# Design review: a minibinder for a DUF4303 protein

A tyrosine on one of the target's helices stood out at this site, because both helices of the starting binder gathered around it. The target was a DUF4303 domain-containing protein from Bacillota, possibly a single domain of it, and the binder had 66 residues. All structures and binding outcomes here were computed, and none was measured.

Target sequence: MSNFLSEFEERFRAGFLEDLKSILEEVKDEKVYACAFGTDSDFVTLFLAVNTEESLVRHITNMKAQDLCNSKEDEIYYRWGLSEYQYGDTTHLNHISKFLYATDNVLDYKDEMIKIMAKVVKETDDVFFTQFGQSKEDIIFFVSMTDDDMAEELEDQSVIQMTNAKLVDGFLHRYQ

Starting binder: MSKPRLTPREVNKALERAFRSALDAVLALRDSDSPEAQRIIDAFFEAHGHYPTIQRELREAILAAQ

The two are predicted to dock like this:
């Protein structure tokens, strides 16, 4: 493993756990269903966006009241569009964004970085989640992009690597 | 004649394009040694740590203004 990938793993593990801890403390009375890692098409930014079933219901209710949610397709968008998620101040992951930005040809490492992110998610003990009243096996983890219409391909590829197998098929067919 | 209302998805796409443009500017400064360029780079990544909150608040303000 290259020195870059080794350092990425160390930084990602530390930043992910700190930012996730802060978010899970904030949402302790709600059920987390999605934990999305956002990036860009050059893979030089990284942030975390988290949503709960309760915040989704509140958001959809509010959007319906504003005539901005009028179909099943709209509800599916609100459920899986990380830009619509309620939680995700990620100051610790921000240090990783600057590290990525400073790395020459970082995009050459994209597939390996996603594998490392998936490794870190899988290695995070279930107790980390249950201490905040969550069940890791009920959470969908995926990577998406804020600037590319092809984000669905990355979301599908990453969910397979990061998420409990029982949830994967449902996610892969979310737009059908 | 009233203006068409933007959907949250349309607003998010506009904000994503604006973010991409800002990131392109920061990427163009990557090789600059100037203190001004470094301050701009630092400000961008400081704000980026709050991207979901900034995105949500801007979207809500735009939708409310319509």
């Amino acid at each position: 493993m290259s020195n870059f990938l080794s350092e990425f793993e160390e930084r990602f593990r530390a930043g992910f756990l700190e930012d996730l801890k802060s978010i899970l403390e904030e949402v302790k009375d709600e059920k987390v269903y999605a934990c999305a890692f956002g990036t860009d098409s050059d893979f030089v930014t990284l942030f975390l966006a988290v949503n709960t079933e309760e915040s989704l219901v509140r958001h959809i209710t509010n959007m319906k009241a504003q005539d901005l949610c009028n179909s099943k397709e709209d509800e599916i968008y609100y459920r899986w569009g990380l830009s619509e998620y309620q939680y995700g101040d990620t100051t610790h992951l921000n240090h990783i964004s600057k590290f990525l930005y400073a790395t020459d040809n970082v995009l050459d490492y994209k597939d390996e970085m996603i594998k490392i992110m998936a490794k870190v998610v899988k290695e995070t003990d279930d107790v980390f989640f249950t201490q905040f009243g969550q069940s890791k096996e009920d959470i969908i983890f995926f990577v998406s992009m804020t600037d590319d219409d092809m984000a669905e391909e990355l979301e599908d590829q990453s969910v397979i690597q990061m998420t409990n197998a029982k949830l994967v098929d449902g996610f892969l067919h979310r737009y059908q | 004649m009233s203006k068409p209302r933007l959907t949250p998805r349309e607003v998010n796409k506009a904000l994503e394009r604006a973010f991409r443009s800002a990131l392109d500017a920061v990427l163009a400064l990557r090789d600059s040694d100037s203190p001004e360029a470094q301050r701009i780079i630092d400000a961008f990544f400081e704000a980026h740590g709050h991207y979901p909150t900034i995105q949500r608040e801007l979207r809500e303000a735009i939708l409310a203004a319509q």

That tyrosine was the target's Tyr101, met by the binder's Val26, Leu27, Arg30, Ile41 and Phe45. Elsewhere, the binder's first helix faced acidic loops, while its second crossed the strand bearing the target's Phe47. Each round applied substitutions to the baseline, the best design so far.

## The central strand and the flanks of the site

Round 1 tried Pro52Phe in the binder's second helix, where proline had rested on the target's Phe47 and Gly88. The substitution was predicted to be tolerated, without benefit, and the baseline stood. The ring left Phe47 and reached the target's Ala49 and the stretch from Tyr85 to Gly88. There was apparently room for bulk, but wider contact earned nothing.

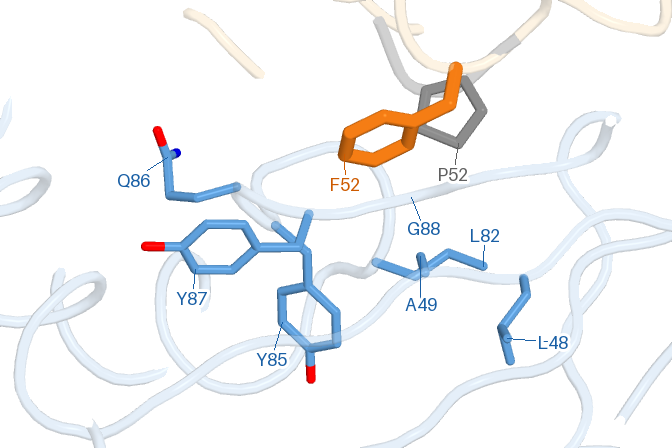
Pro52Phe beside the target's Ala49 and Tyr85 to Gly88, with the old side chain gray, the new one orange and target residues blue. Throughout, dashed lines are the polar contacts of just the one model drawn; the text counts only contacts that most of the models share.

In round 2, Glu16Asp shortened an acid on the first helix that had hydrogen-bonded to the target's Ser83 and packed against its Thr146. The modelled interaction got stronger, and this became the baseline. Aspartate kept only the Thr146 contact, which the binder's Tyr51 lost. A like-charge approach between the binder's Asp24 and the target's Asp42 also vanished. That relief may have helped, but the contacts offered no clear explanation.

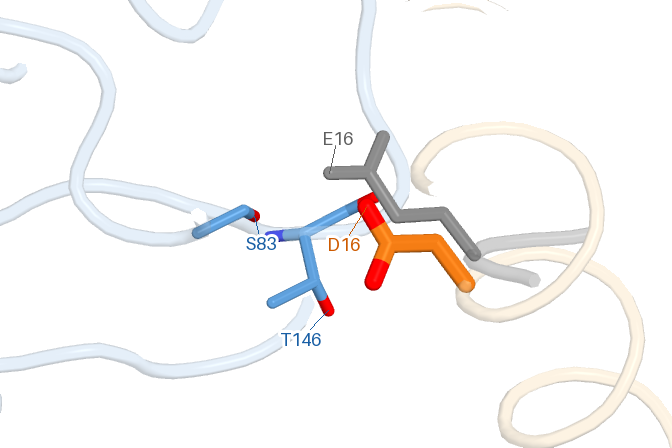
Glu16Asp with the target's Ser83 and Thr146.

Round 3 brought Arg30Lys to the first helix, where arginine had lain against the target's Tyr101 and hydrogen-bonded to its backbone. Predicted binding was essentially unchanged, so arginine stayed. Lysine still engaged Tyr101, and added packing on the target's Ala102, a hydrogen bond to its Thr103 backbone and a salt bridge with its Asp104. The binder's Asp24 again approached the target's Asp42. The new polar links may have done little more than replace bonds to water.

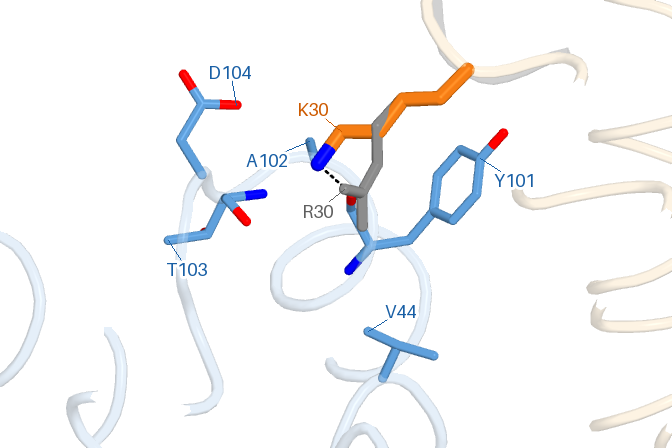
Arg30Lys alongside the target's Tyr101 to Asp104.

Round 4 combined Arg9Tyr/Pro52Val. The binder's Arg9 had leaned on the target's Tyr77, and its Pro52 on Phe47 and Gly88. The pair was predicted to be advantageous, and both substitutions joined Asp16 in the baseline. Tyr9 kept the Tyr77 contact, while Val52 settled against the target's Ala49, Tyr87 and Gly88. The binder's Tyr51 regained the target's Thr146 and hydrogen-bonded to Ser83. Aromatic packing and a compact hydrophobe on the strand were both plausible contributors, but neither substitution was tested alone.

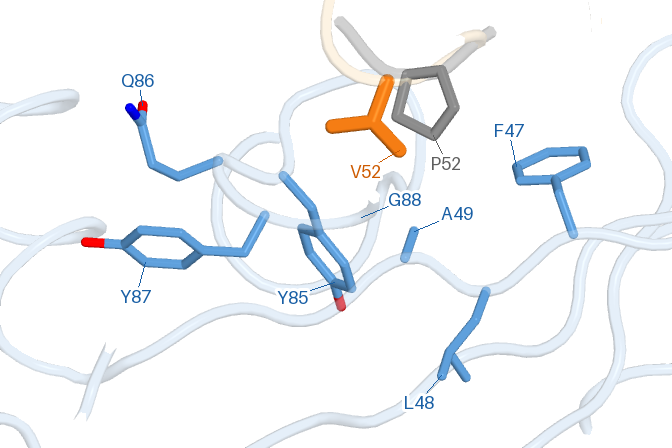
Pro52Val near the target's Phe47, Ala49, Tyr87 and Gly88.

## Around the target's Tyr101, Phe47 and Thr45

Arg30Lys/Tyr51Arg followed in round 5. The binder's Arg30 had engaged the target's Tyr101, while its Tyr51 had packed on Phe47 and Thr146 and bonded to Ser83. By the model, binding was about as likely as before, and neither was kept. Lys30 again reached the target's Asp104. Arg51 preserved the packing, probably through its long aliphatic stem, and moved its hydrogen bond to Thr146.

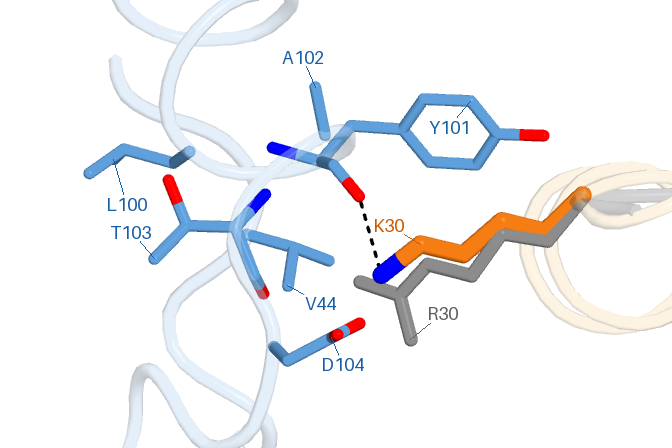
Arg30Lys from round 5, with the target's Leu100 to Asp104.

Round 6 paired Arg30Lys/His48Gln, altering the arginine beside the target's Tyr101 and a second-helix histidine that touched its Thr45 and Phe47. The combination was expected neither to help nor to hurt, leaving the baseline in place. Lys30 repeated its extra contacts, and Gln48 retained only Thr45. The binder's Thr53 gained a hydrogen bond to the target's Asp89, so small gains and losses may have cancelled.

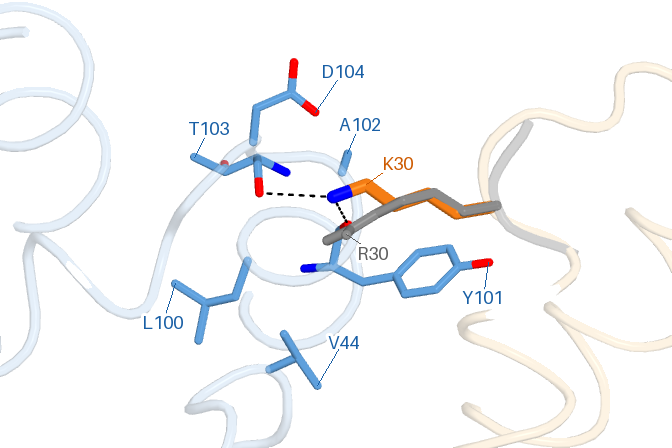
Arg30Lys from round 6, near the target's Tyr101, Thr103 and Asp104.

In round 7, Leu23Val/Leu29Met changed two residues of the first helix. Leu23 had nestled against the target's Asp40, Val44 and Thr45, whereas Leu29 had only grazed its Tyr101. The modelled interaction got weaker, and the pair was dropped. Val23 scarcely reached leucine's partners, and Met29 remained peripheral. The shorter valine may have left a gap, although the two effects were not separated.

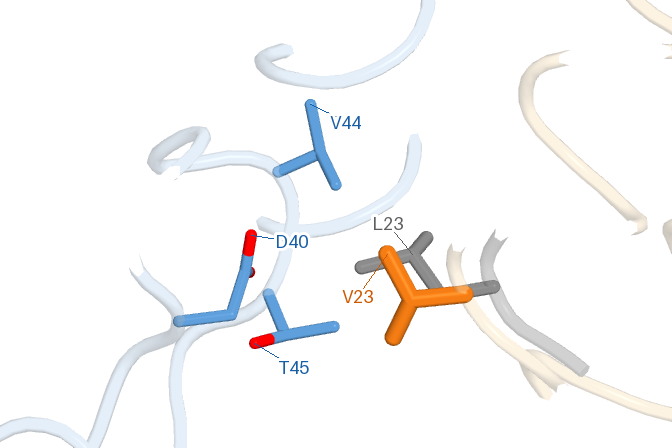
Leu23Val facing the target's Asp40, Val44 and Thr45.

Round 8 made Ser21Asp, at a first-helix position with no consistent target contact. The model registered no real difference, and serine was retained. Aspartate found no partner either, which probably explained the indifference. The binder's Tyr51 lost its bond to the target's Ser83 without evident cost.

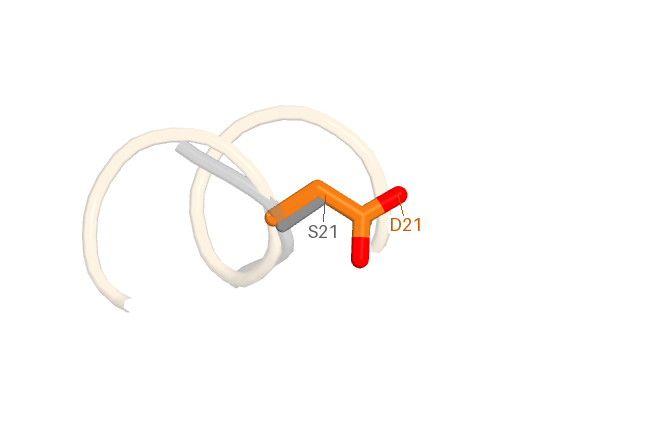
Ser21Asp, with no target residue close enough to be drawn.

Val26Ala, in round 9, trimmed a binder residue that packed on the target's Tyr101 and hydrogen-bonded to it through the backbone. It was predicted to be tolerated but did not displace the baseline. Alanine preserved both interactions, and the binder's Arg30 formed a salt bridge with the target's Asp104. A methyl group seemed sufficient here, since the hydrogen bond needed no side chain.

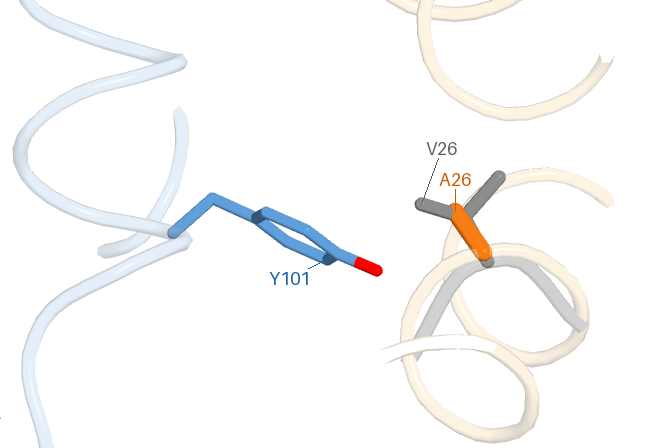
Val26Ala against the target's Tyr101.

Round 10 applied Arg30Lys alone to the current baseline, again replacing the arginine on the target's Tyr101. The modelled interaction held level, and lysine was not adopted. Its links to the target's Ala102, Thr103 and Asp104 reappeared, reinforcing the inference that this edge offered contacts of little net value.

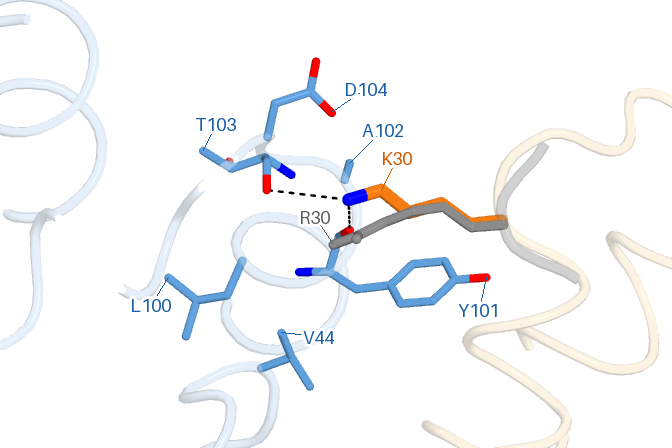
Arg30Lys from round 10, beside the target's Tyr101 to Asp104.

## The second helix and its target partners

Round 11 introduced Asp42Pro into the binder's second helix, where aspartate had formed a salt bridge with the target's Lys98. The design was less likely to bind, by the model, and was set aside. Proline only brushed Lys98. Losing the charge pair could account for this, as could helix distortion, since proline lacks a backbone amide hydrogen.

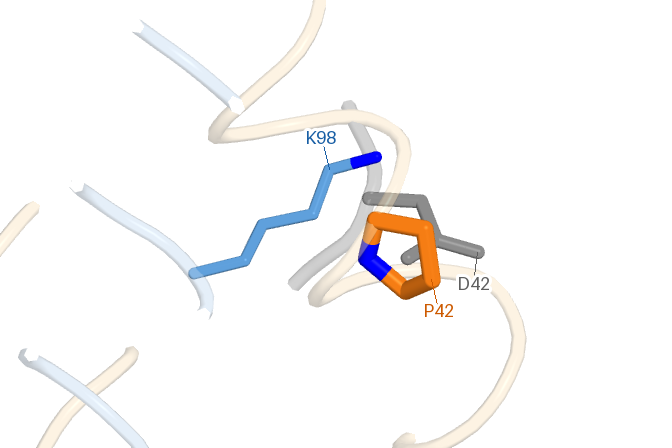
The binder's Asp42Pro opposite the target's Lys98.

Round 12 isolated His48Gln, replacing the binder ring that lay on the target's Thr45 and Phe47. The prediction hardly moved, and histidine remained. Glutamine again touched only Thr45, which gained the binder's Phe44 as a neighbour and lost its Leu23. The histidine's contact with Phe47 therefore looked dispensable.

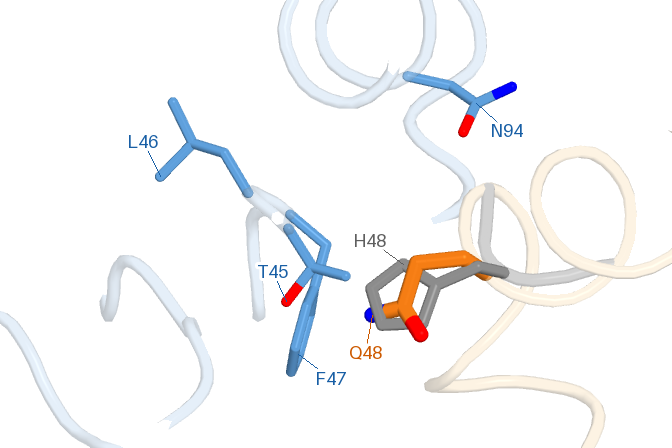
His48Gln among the target's Thr45, Leu46, Phe47 and Asn94.

Leu23Ala/Gly49Pro came in round 13. The binder's Leu23 had packed on the target's Asp40, Val44 and Thr45, and its Gly49 backbone had hydrogen-bonded to Thr90. The pair was predicted to be severely damaging and was discarded. No reliable bound arrangement emerged, so new contacts could not be read. Alanine may have left a cavity, and proline may have disrupted the close backbone approach to Thr90; either or both could have been responsible.

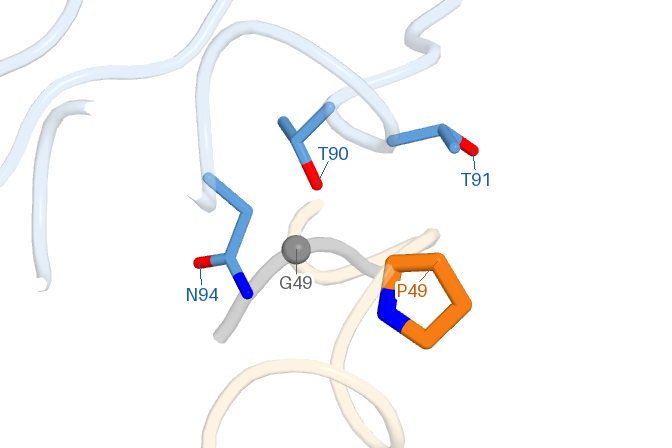
Gly49Pro near the target's Thr90, Thr91 and Asn94.

Round 14 tested Tyr51Arg by itself, removing the binder tyrosine that spanned the target's Phe47, Thr146 and Ser83. It was predicted to be neutral, and the baseline continued unchanged. As in round 5, arginine packed on Phe47 and Thr146 and hydrogen-bonded to the latter. Length and a polar tip seemed to serve as well as an aromatic ring.

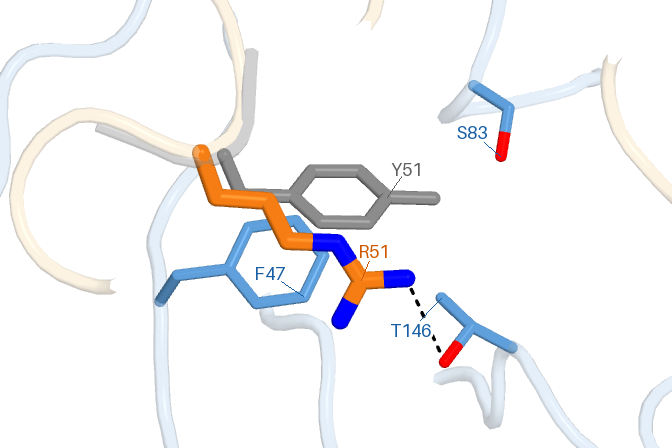
Tyr51Arg with the target's Phe47, Ser83 and Thr146.

Round 15 enlarged neighbouring binder rings with Phe45Trp/His50Trp. Phe45 had lain against the target's Ser97, Lys98 and Tyr101, with a backbone hydrogen bond to Asn94, and His50 had bonded to Asp89. The modelled interaction got much weaker, and neither was carried forward. Trp45 kept its predecessor's contacts and added the target's Thr45, but Trp50 had no stable partner. The binder's Gly49 also lost its hydrogen bonds to the target's Thr90. The added bulk may have pried this segment away, though neither tryptophan could be singled out.

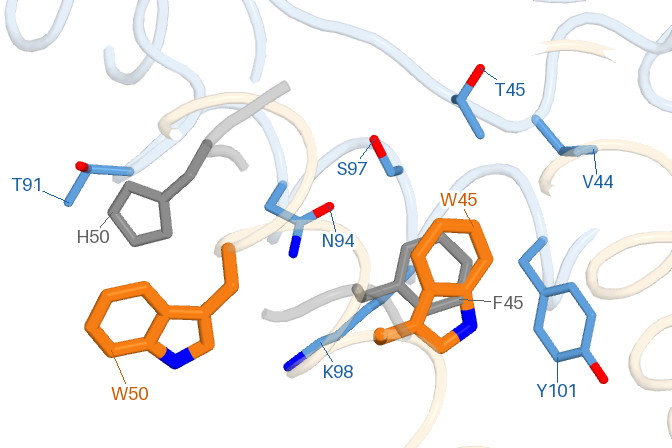
Phe45Trp/His50Trp with the target's Thr45, Asn94, Ser97, Lys98 and Tyr101.

Round 16 tried Arg30Ile/Val52Ile. The binder's Arg30 had packed on the target's Tyr101 and bonded to its backbone, while Val52 had touched Ala49, Tyr87 and Gly88. The pair was predicted to be tolerated, with no gain, and the baseline was retained. Ile30 kept the packing without the hydrogen bond, and the binder's Val26 lost contact with Tyr101. Ile52 lay on the target's Phe47 and Ala49. New hydrogen bonds, from the binder's Glu46 and Thr53 to the target's His95 and Asp89 respectively, may have offset the losses.

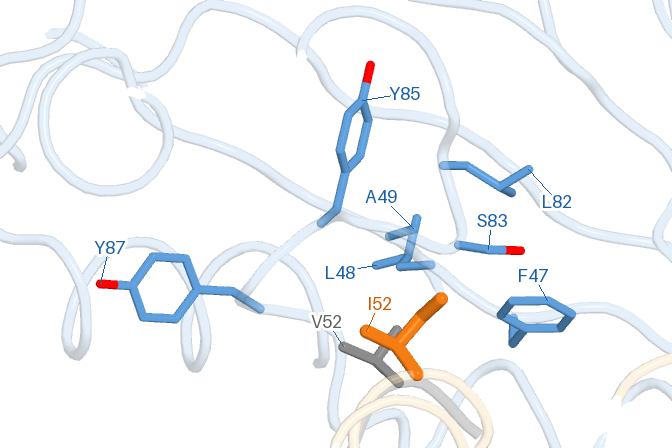
Val52Ile near the target's Phe47, Ala49 and Tyr87.

## The resulting interface

The best design was the round 4 baseline, carrying Arg9Tyr/Glu16Asp/Pro52Val. By the model, it was far more likely to bind than the start, and its interface was predicted with confidence.

Final binder: MSKPRLTPYEVNKALDRAFRSALDAVLALRDSDSPEAQRIIDAFFEAHGHYVTIQRELREAILAAQ

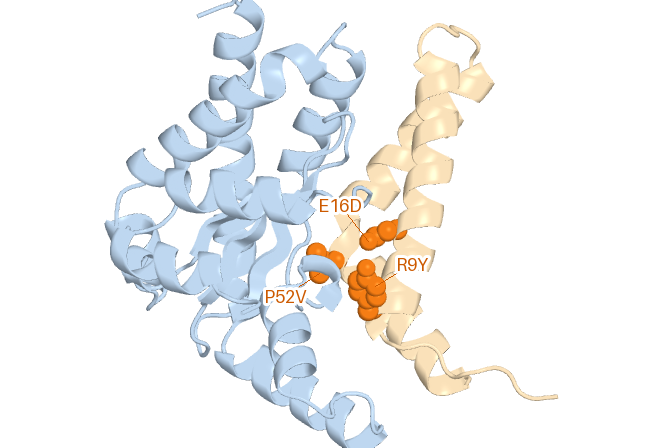
The final complex, with the target pale blue, the binder pale orange and side chains that differ from the start as orange spheres.

The predictions favored aspartate at binder position 16, beside the target's Thr146, and the combination of Tyr9 on the target's Tyr77 with Val52 over its Ala49. They also favored keeping the binder's Asp42 opposite the target's Lys98. Evidence from paired substitutions supported a leucine-sized hydrophobe at 23, glycine at 49 against the target's Thr90, and the original Phe45 and His50. The binder's Lys13, Arg20 and Arg59 paired with target acids in the model, but their importance went untested.

Binder positions 21, 26, 30, 48 and 51 accepted the alternatives tried, without predicted gain. The changes to avoid, by the model, were proline at 42, shrinking Leu23 alongside methionine at 29 or proline at 49, and tryptophans at both 45 and 50.